Nanobody variants against the ribonuclease VapC

A phenylalanine on a helix of the bacterial ribonuclease VapC, flanked in sequence by an aspartate and an arginine, marked the site considered here, a largely helical surface that mixed nonpolar and charged side chains. The binder was a nanobody of 115 residues. All structures and outcomes were computed rather than measured, with each swap's effect inferred from a predicted interface.

Target sequence: MIFDTDIFIWVQRGNTKAAALIDGTKDRFLSIQTYMELLQCAKDKQQLRLVKRFISDFRFSVLPLTENIGHRALVYVEEYGLSSGMRAGDAIIAATASENGMPLATGNAKHFKAVKELELKVFKP

Starting nanobody: QLQLVESGGGLVQAGGSMRLSCAASRNIILYLMGWHRQAPGKQRELVAKIGSEFTDYADSVKGRFTISRDNTKNTVYLQMNSLKVEDTAVYYCAAYSMRDLREYWGQGTQVTVSS

Predicted complex (target, then binder):
Amino acid sequence: MIFDTDIFIWVQRGNTKAAALIDGTKDRFLSIQTYMELLQCAKDKQQLRLVKRFISDFRFSVLPLTENIGHRALVYVEEYGLSSGMRAGDAIIAATASENGMPLATGNAKHFKAVKELELKVFKP
Amino acid sequence: QLQLVESGGGLVQAGGSMRLSCAASRNIILYLMGWHRQAPGKQRELVAKIGSEFTDYADSVKGRFTISRDNTKNTVYLQMNSLKVEDTAVYYCAAYSMRDLREYWGQGTQVTVSS
Repeated sequence: MIFDTDIFIWVQRGNTKAAALIDGTKDRFLSIQTYMELLQCAKDKQQLRLVKRFISDFRFSVLPLTENIGHRALVYVEEYGLSSGMRAGDAIIAATASENGMPLATGNAKHFKAVKELELKVFKP
Repeated sequence: QLQLVESGGGLVQAGGSMRLSCAASRNIILYLMGWHRQAPGKQRELVAKIGSEFTDYADSVKGRFTISRDNTKNTVYLQMNSLKVEDTAVYYCAAYSMRDLREYWGQGTQVTVSS
């Protein structure tokens, strides 16, 4: 299962359901886009190290950005950007999930609902 | 704010066993929990760590020490078997997570292994 960035934000807000969702998932993935966003949450080098250690020690697999993901993300922005509020980062996350044939866990379904080939696991906080 | 309180330390003969406990003041789901130790005159070193289901051990304790966690009790354990004099140290419980991007440390518990 691929986790959208907002699942981690809910964890940081102290939401125990978000924490339990991640903890209860055996095959944990995130896009390179989400990983970059998490690293950008760090305020100093120590927090940066803690983000990296967390991703490593909880055995997340970081899915690489590929040529096909880049092309599909562009198509998603063109098709859904105006109607869904999907931003470039969301488009890369959605394209990563679609290209890898994996469900996307998100609490922000409005950005992704229109993407027919995307399997959503909607998180309610 | 997460508070960690170690217990179970003391004096033990070489070859003996001891179990350390670390009680957390809050839910520890998605905290990486670990044990570190500091012997006199030495730097603090990692002994063992545990995520959700994965564990790692320092080479010096592998096969002798076992880390475990009980999230329903907010507690982490270190079972120490076949203890050696060189295992003598202050043992610290530690925690970190994405949840708050902080490291938390207990006050430590003394383990003394006599020959």

Residues were numbered sequentially along each chain, not by an antibody scheme, which made that phenylalanine the target's Phe58. At the start, Leu30 and Leu32 of the nanobody's first binding loop, CDR1, lay against it. In CDR2, Lys49 and Glu53 formed salt bridges with the target's Asp57 and Arg28, respectively. CDR3 set Tyr96, Met98, Leu101 and Glu103 along the target's helical stretch from Gln47 to Asp57. This design served as the first best design so far.

Round 1. Against the best design so far, swapping leucine 101 to arginine was predicted to leave the nanobody a far poorer binder. In CDR3, Leu101 had rested on the target's Gln47 and Val51. The variant could not be placed on the target with confidence, so the arginine's contacts were unknown. A long, charged side chain may have been unable to reproduce leucine's fit against the valine.

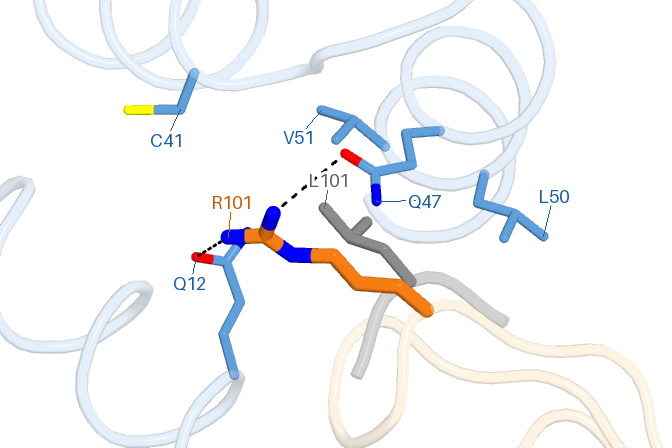
Leucine 101 to arginine, with the old side chain in gray, the new one in orange and target residues, including Gln47, Leu50 and Val51, in blue. Throughout, dashed lines are the polar contacts of just the one model drawn; only those that persist from model to model count as bonds in the text.

Round 2. Serine 52 to tyrosine, in CDR2, was a large predicted loss for binding. The serine had hydrogen-bonded to the target's Asp23 and Arg28 while touching Phe58. Tyrosine lay against all of them but bonded only to the backbone of Asp23, and the binder's Leu30 lost contact with that aspartate. The ring probably demanded too much room where a small side chain had fitted.

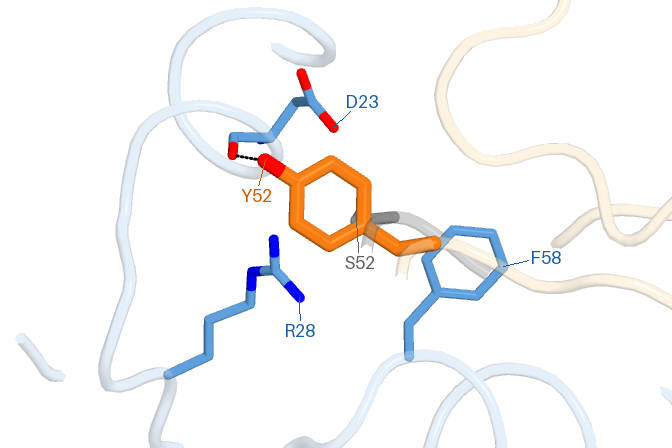
Serine 52 to tyrosine, beside the target's Asp23, Arg28 and Phe58.

Round 3. After the swap of leucine 30 to tryptophan, the binder was expected to show a large loss in affinity relative to the best design so far. Leu30 had nestled among the target's Val11, Ala19, Ile22, Asp23, Phe54 and Phe58, a mostly nonpolar patch. No reliable pose emerged with tryptophan, which suggested that hydrophobic character was insufficient without a matching size and shape.

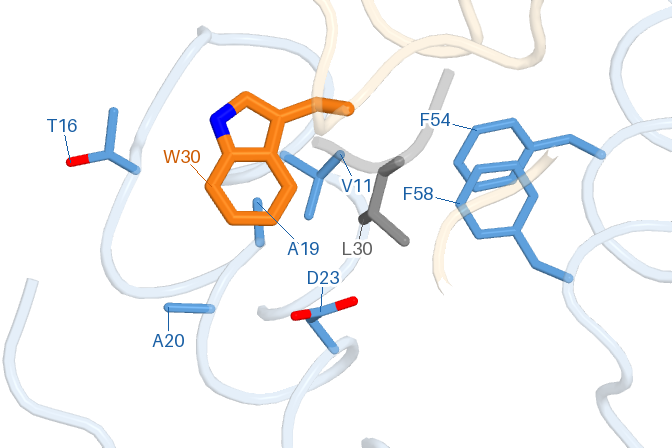
Leucine 30 to tryptophan, with the target's Val11, Ala19, Phe54 and Phe58.

Round 4. In comparison to the best design so far, the binder carrying leucine 30 to aspartate, lysine 49 to arginine and serine 97 to tyrosine showed a large loss of computed affinity. Lys49 had paired with the target's Asp57, and Ser97 in CDR3 had only grazed the target's Phe54. The new arrangement was uncertain. A carboxylate in Leu30's nonpolar seat, near the target's acidic Asp23, was a plausible cause, but the swaps were not separated.

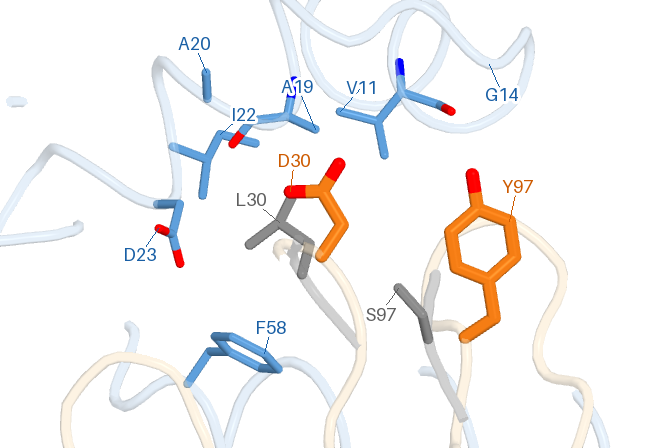
Leucine 30 to aspartate and serine 97 to tyrosine, laid onto the earlier pose near the target's Val11, Ile22, Asp23 and Phe58.

Round 5. Against the best design so far, leucine 101 to isoleucine was predicted to make a much poorer binder. The packing on the target's Gln47 and Val51 gave way to a complex too uncertain to interpret. Isoleucine matched leucine in size and oiliness but branched closer to the backbone, so the position appeared sensitive to shape itself.

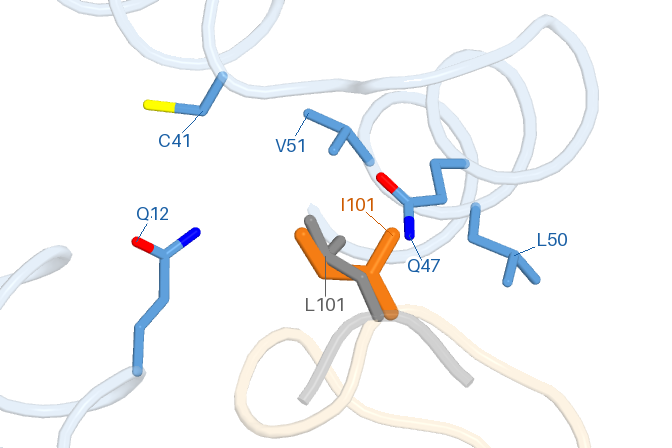
Leucine 101 to isoleucine, near the target's Gln47, Leu50 and Val51.

Round 6. Leucine 101 to histidine was a large loss for modelled binding. A polar ring replaced the side chain that had met the target's Gln47 and Val51, and no trustworthy pose resulted. With charged, nonpolar and aromatic replacements all faring badly, the likeliest reading was that this part of CDR3 depended on leucine's particular geometry.

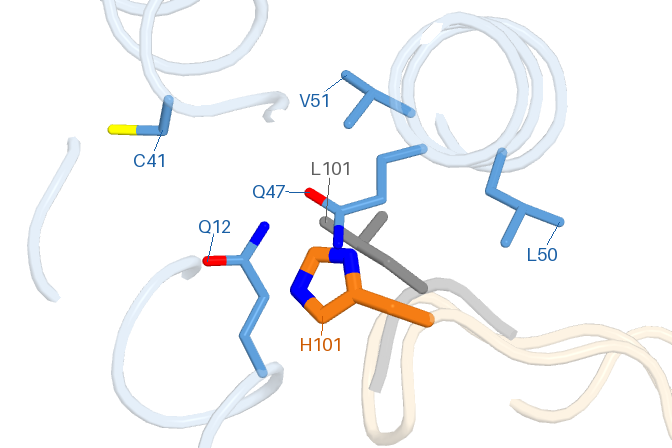
Leucine 101 to histidine, near the target's Gln47, Leu50 and Val51.

Round 7. After leucine 30 to asparagine, tyrosine 96 to aspartate and methionine 98 to glutamine, the binder was expected to fall far below the best design so far in affinity. Tyr96 had lain on the target's Leu50 and Arg53 and hydrogen-bonded to Arg53 and Asp57. Met98 had reached the target's Leu38, Val51 and Phe54. The variant had no dependable placement. Making both residues and Leu30 strongly polar probably removed much of the hydrophobic contact, though no single swap could be blamed.

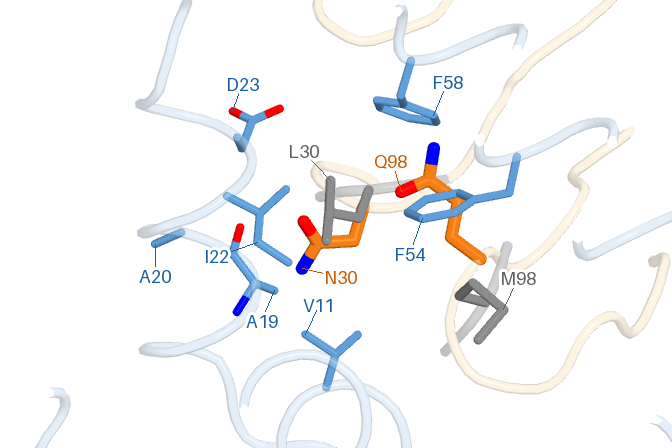
Methionine 98 to glutamine and leucine 30 to asparagine, laid onto the earlier pose near the target's Val11, Ile22, Phe54 and Phe58.

Round 8. Compared with the best design so far, the binder carrying leucine 32 to alanine showed a gain in predicted affinity. The CDR1 leucine had pressed on the target's Asp57 and Phe58, which alanine scarcely reached. Elsewhere, Tyr96 gained contact with the target's Phe54 and Leu101 with the target's Cys41, while Ser52 lost its hydrogen bond to the target's Asp23. Removing an awkwardly fitting branched side chain may have let CDR3 settle closer. Ala32 was carried forward.

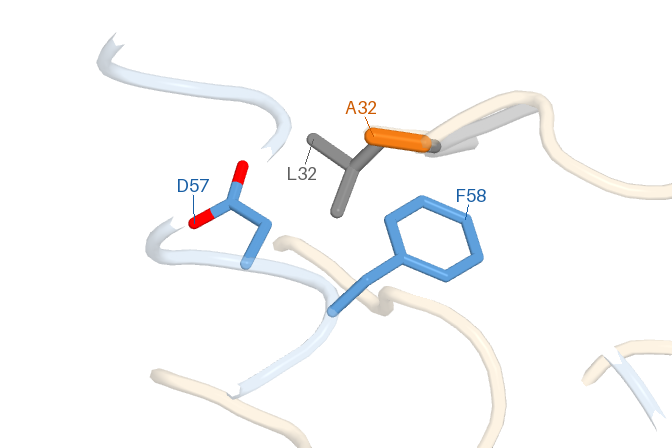
Leucine 32 to alanine, beside the target's Asp57 and Phe58.

Round 9. Against the best design so far, serine 52 to tryptophan was predicted to leave a far poorer binder. Serine's hydrogen bond to the target's Arg28 disappeared, and the indole lay instead on the patch used by the binder's Leu30. That leucine lost the target's Ile22, and its neighbour Ile29 lost the target's Ala19 and Asp23. The extensive new packing seemed to come at the price of displacing CDR1.

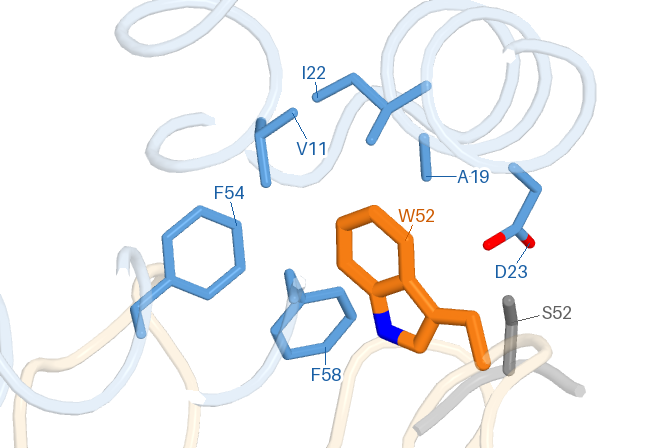
Serine 52 to tryptophan, with the old binder laid onto the new pose by the target's Ala19, Ile22, Asp23 and Phe58.

Round 10. Swapping isoleucine 29 to tryptophan, leucine 30 to valine and alanine 32 to methionine was a large predicted loss for binding. Trp29 kept the target's Ala19 and Asp23 and added Thr16 and Ala20, while Met32 reached the target's Asp57 and Phe58. The shorter Val30 made a backbone hydrogen bond to the target's Asp23 but no longer touched Val11. Incomplete filling of that patch was one possible cause among these simultaneous CDR1 changes.

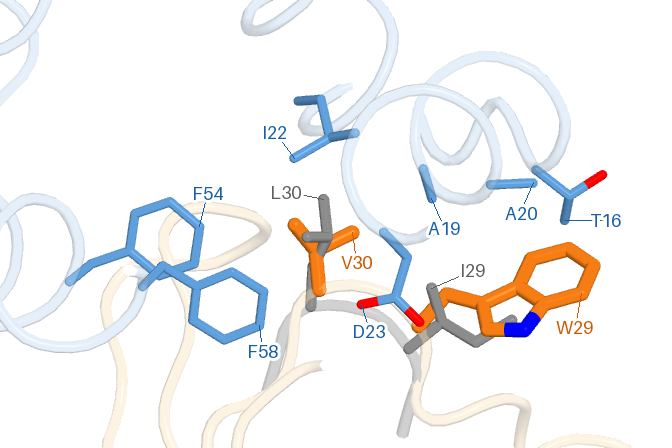
Leucine 30 to valine and isoleucine 29 to tryptophan, with the target's Thr16, Ala19, Ala20, Ile22 and Asp23.

Round 11. After isoleucine 29 to leucine, arginine 99 to glycine and arginine 102 to glutamate, the binder was expected to show much less affinity than the best design so far. Leu29 added contact with the target's Ala20, and position 102 still only brushed the target's Leu50. Gly99 gave up arginine's packing on the target's Val11, while neighbouring Met98 lost the target's Leu38 and its backbone hydrogen bond to Gln12. Glycine may have loosened CDR3, but its effect was not isolated.

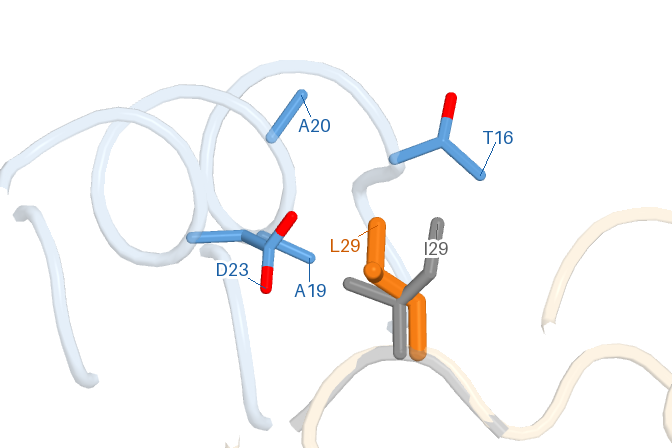
Isoleucine 29 to leucine, beside the target's Thr16, Ala19, Ala20 and Asp23.

Round 12. In comparison to the best design so far, the binder carrying methionine 98 to leucine showed a gain in computed affinity. This CDR3 residue kept the target's Val51 and Phe54, exchanged Leu38 for Phe8 and gave up its backbone hydrogen bond to Gln12. The binder's Ser52 also regained its bond to the target's Asp23. A compact, branched side chain perhaps suited these nonpolar neighbours better than flexible methionine. Leu98 was carried forward with Ala32.

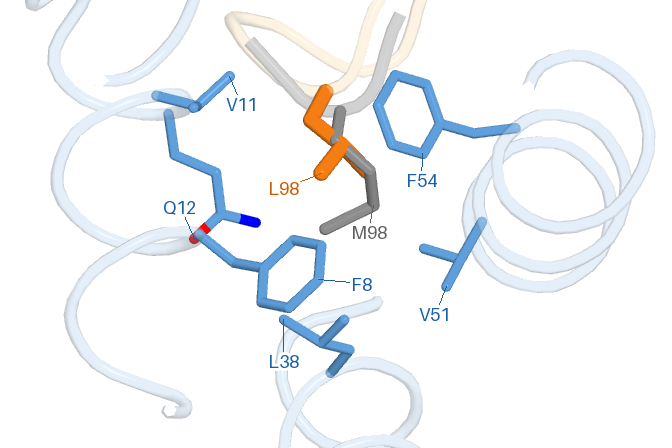
Methionine 98 to leucine, among the target's Phe8, Gln12, Leu38, Val51 and Phe54.

Round 13. Against the best design so far, leucine 98 to isoleucine was predicted to leave binding about unchanged. Isoleucine likewise met the target's Phe8, Val51 and Phe54, and it restored the backbone hydrogen bond to Gln12 without evident benefit. Unlike position 101, this one seemed to accept either branching pattern. Leu98 stayed.

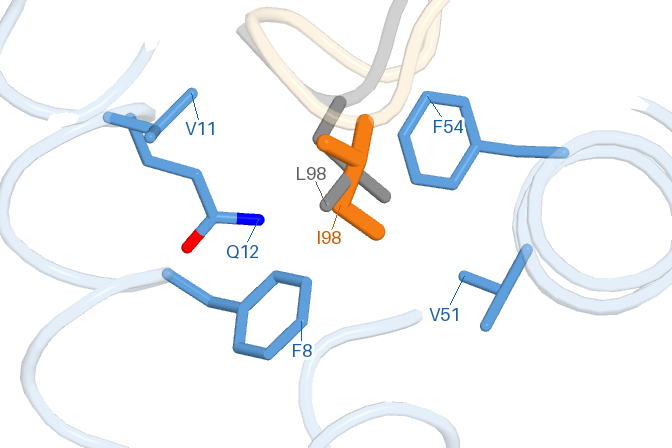
Leucine 98 to isoleucine, among the target's Phe8, Gln12, Val51 and Phe54.

Round 14. Tyrosine 31 to isoleucine, in CDR1, was a loss for modelled binding. Both side chains merely skimmed the target's Phe58, so direct contacts did not explain the result. The effect may have passed through loop shape, since Ser52 lost its hydrogen bond to the target's Asp23 and the binder's Asp56 lost a salt bridge with the target's Arg59.

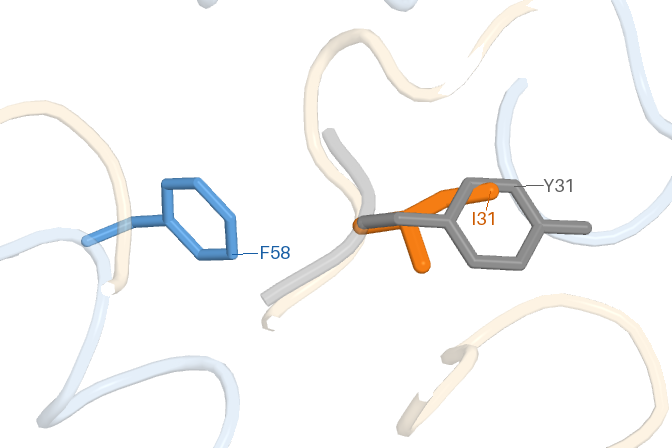
Tyrosine 31 to isoleucine, near the target's Phe58.

Round 15. After arginine 99 to threonine, the binder was expected to lose affinity relative to the best design so far. The CDR3 arginine had by then been resting on the target's Gly14, in a loop, whereas threonine hydrogen-bonded to the backbone of the target's Val11. The new bond apparently did not make up for the arginine's reach or charge.

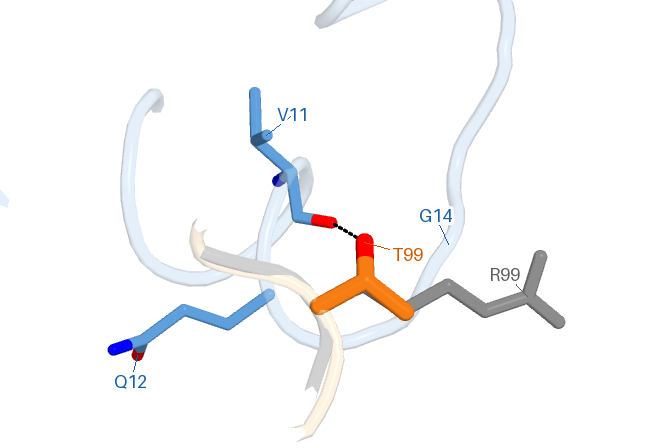
Arginine 99 to threonine, with the target's Val11, Gln12 and Gly14.

Round 16. Compared with the best design so far, the binder carrying leucine 30 to valine, phenylalanine 54 to tyrosine and tyrosine 96 to asparagine showed a large loss of predicted affinity. In CDR2, Tyr54 lay on the target's Arg59 as phenylalanine had. Val30, however, kept only the target's Val11 and Ala19. Asn96 kept only the target's Leu50, losing hydrogen bonds to Asp57 and the backbone of Arg53 and Phe54. Shrinking these well-connected side chains probably mattered, in unknown proportions.

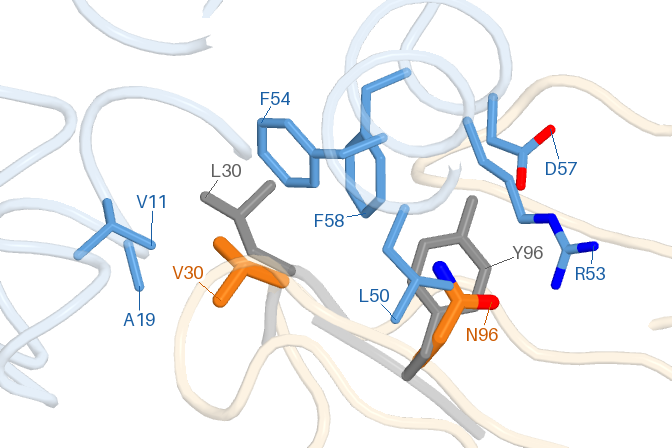
Leucine 30 to valine and tyrosine 96 to asparagine, with the target's Val11, Ala19, Leu50, Arg53 and Asp57.

Round 17. Against the best design so far, alanine 32 to methionine was predicted to leave a roughly equal binder. Alanine by then touched the target's Phe58, and methionine added Asp57, while the binder's Asp56 lost its salt bridge to the target's Arg59. Tolerance of this long, flexible chain suggested that leucine's drawback here had been shape more than size. Ala32 stayed.

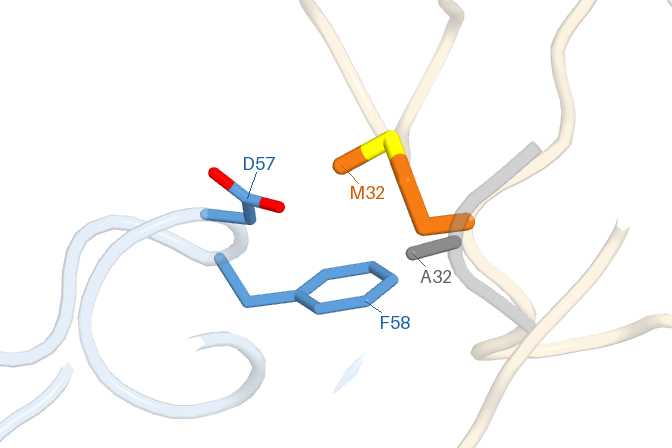
Alanine 32 to methionine, beside the target's Asp57 and Phe58.

Round 18. Swapping methionine 33 to valine, glycine 51 to alanine and aspartate 100 to glutamate was a predicted gain for binding. In CDR2, Ala51 sat against the target's Asp57 and Phe58, which glycine had hardly reached, and the binder's Phe54 also gained contact with Phe58. Position 33 had no consistent target contact before or after, and Glu100 only grazed the target's Gln12 and Gln47, much as aspartate had grazed Gln47. Alanine's methyl group may have filled a small gap, but the credit belonged to the set, and all three swaps were kept.

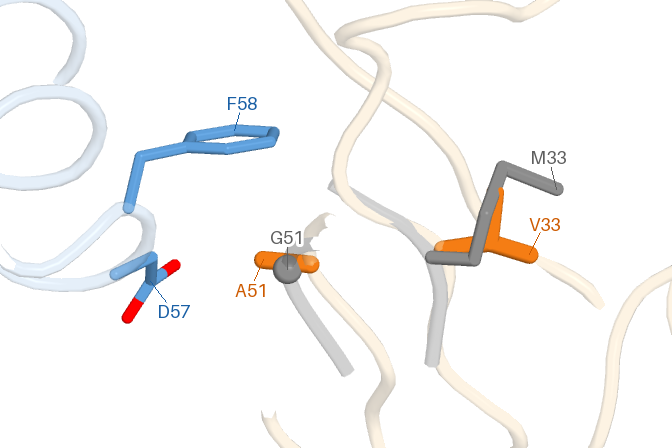
Glycine 51 to alanine and methionine 33 to valine, with the target's Asp57 and Phe58.

The best design overall combined leucine 32 to alanine, methionine 33 to valine, glycine 51 to alanine, methionine 98 to leucine and aspartate 100 to glutamate. It was predicted to bind far better than the start, with a confidently modelled interface.

Final nanobody: QLQLVESGGGLVQAGGSMRLSCAASRNIILYAVGWHRQAPGKQRELVAKIASEFTDYADSVKGRFTISRDNTKNTVYLQMNSLKVEDTAVYYCAAYSLRELREYWGQGTQVTVSS

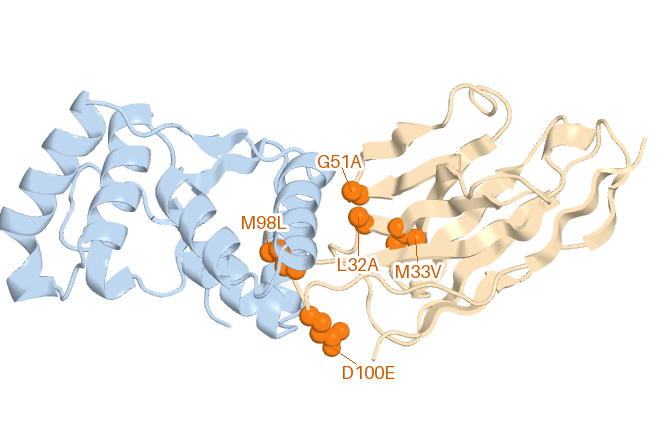
The whole final complex, with the target in pale blue, the binder in pale orange and the side chains that differ from the start as orange spheres.

The predictions favored a binder that met VapC's nonpolar patches with medium-sized aliphatic side chains. These were leucine at 30 for the patch around the target's Ile22 and Phe58, leucine or isoleucine at 98 for the target's Phe8 and Phe54, and leucine at 101 for the target's Gln47 and Val51. Tyr96 combined packing with hydrogen bonds along the target's helix, although it was only ever replaced alongside other residues.

Near the target's Phe58, the favored binder residues were small: alanine at 32, where methionine was also tolerated, alanine at 51 as part of a joint change, and serine at 52 to hydrogen-bond with the target's Asp23 and Arg28. Around this core, the binder's Lys49, Glu53, Asp56 and Glu103 paired with the target's Asp57, Arg28, Arg59 and Arg53, respectively, though none was tested alone. The predictions disfavored large rings at 30 and 52, leucine at 32, every replacement tried at 101, and combinations that shrank the main packing residues or made them polar. They also favored keeping Tyr31 and Arg99, despite the modest contact each made with the target.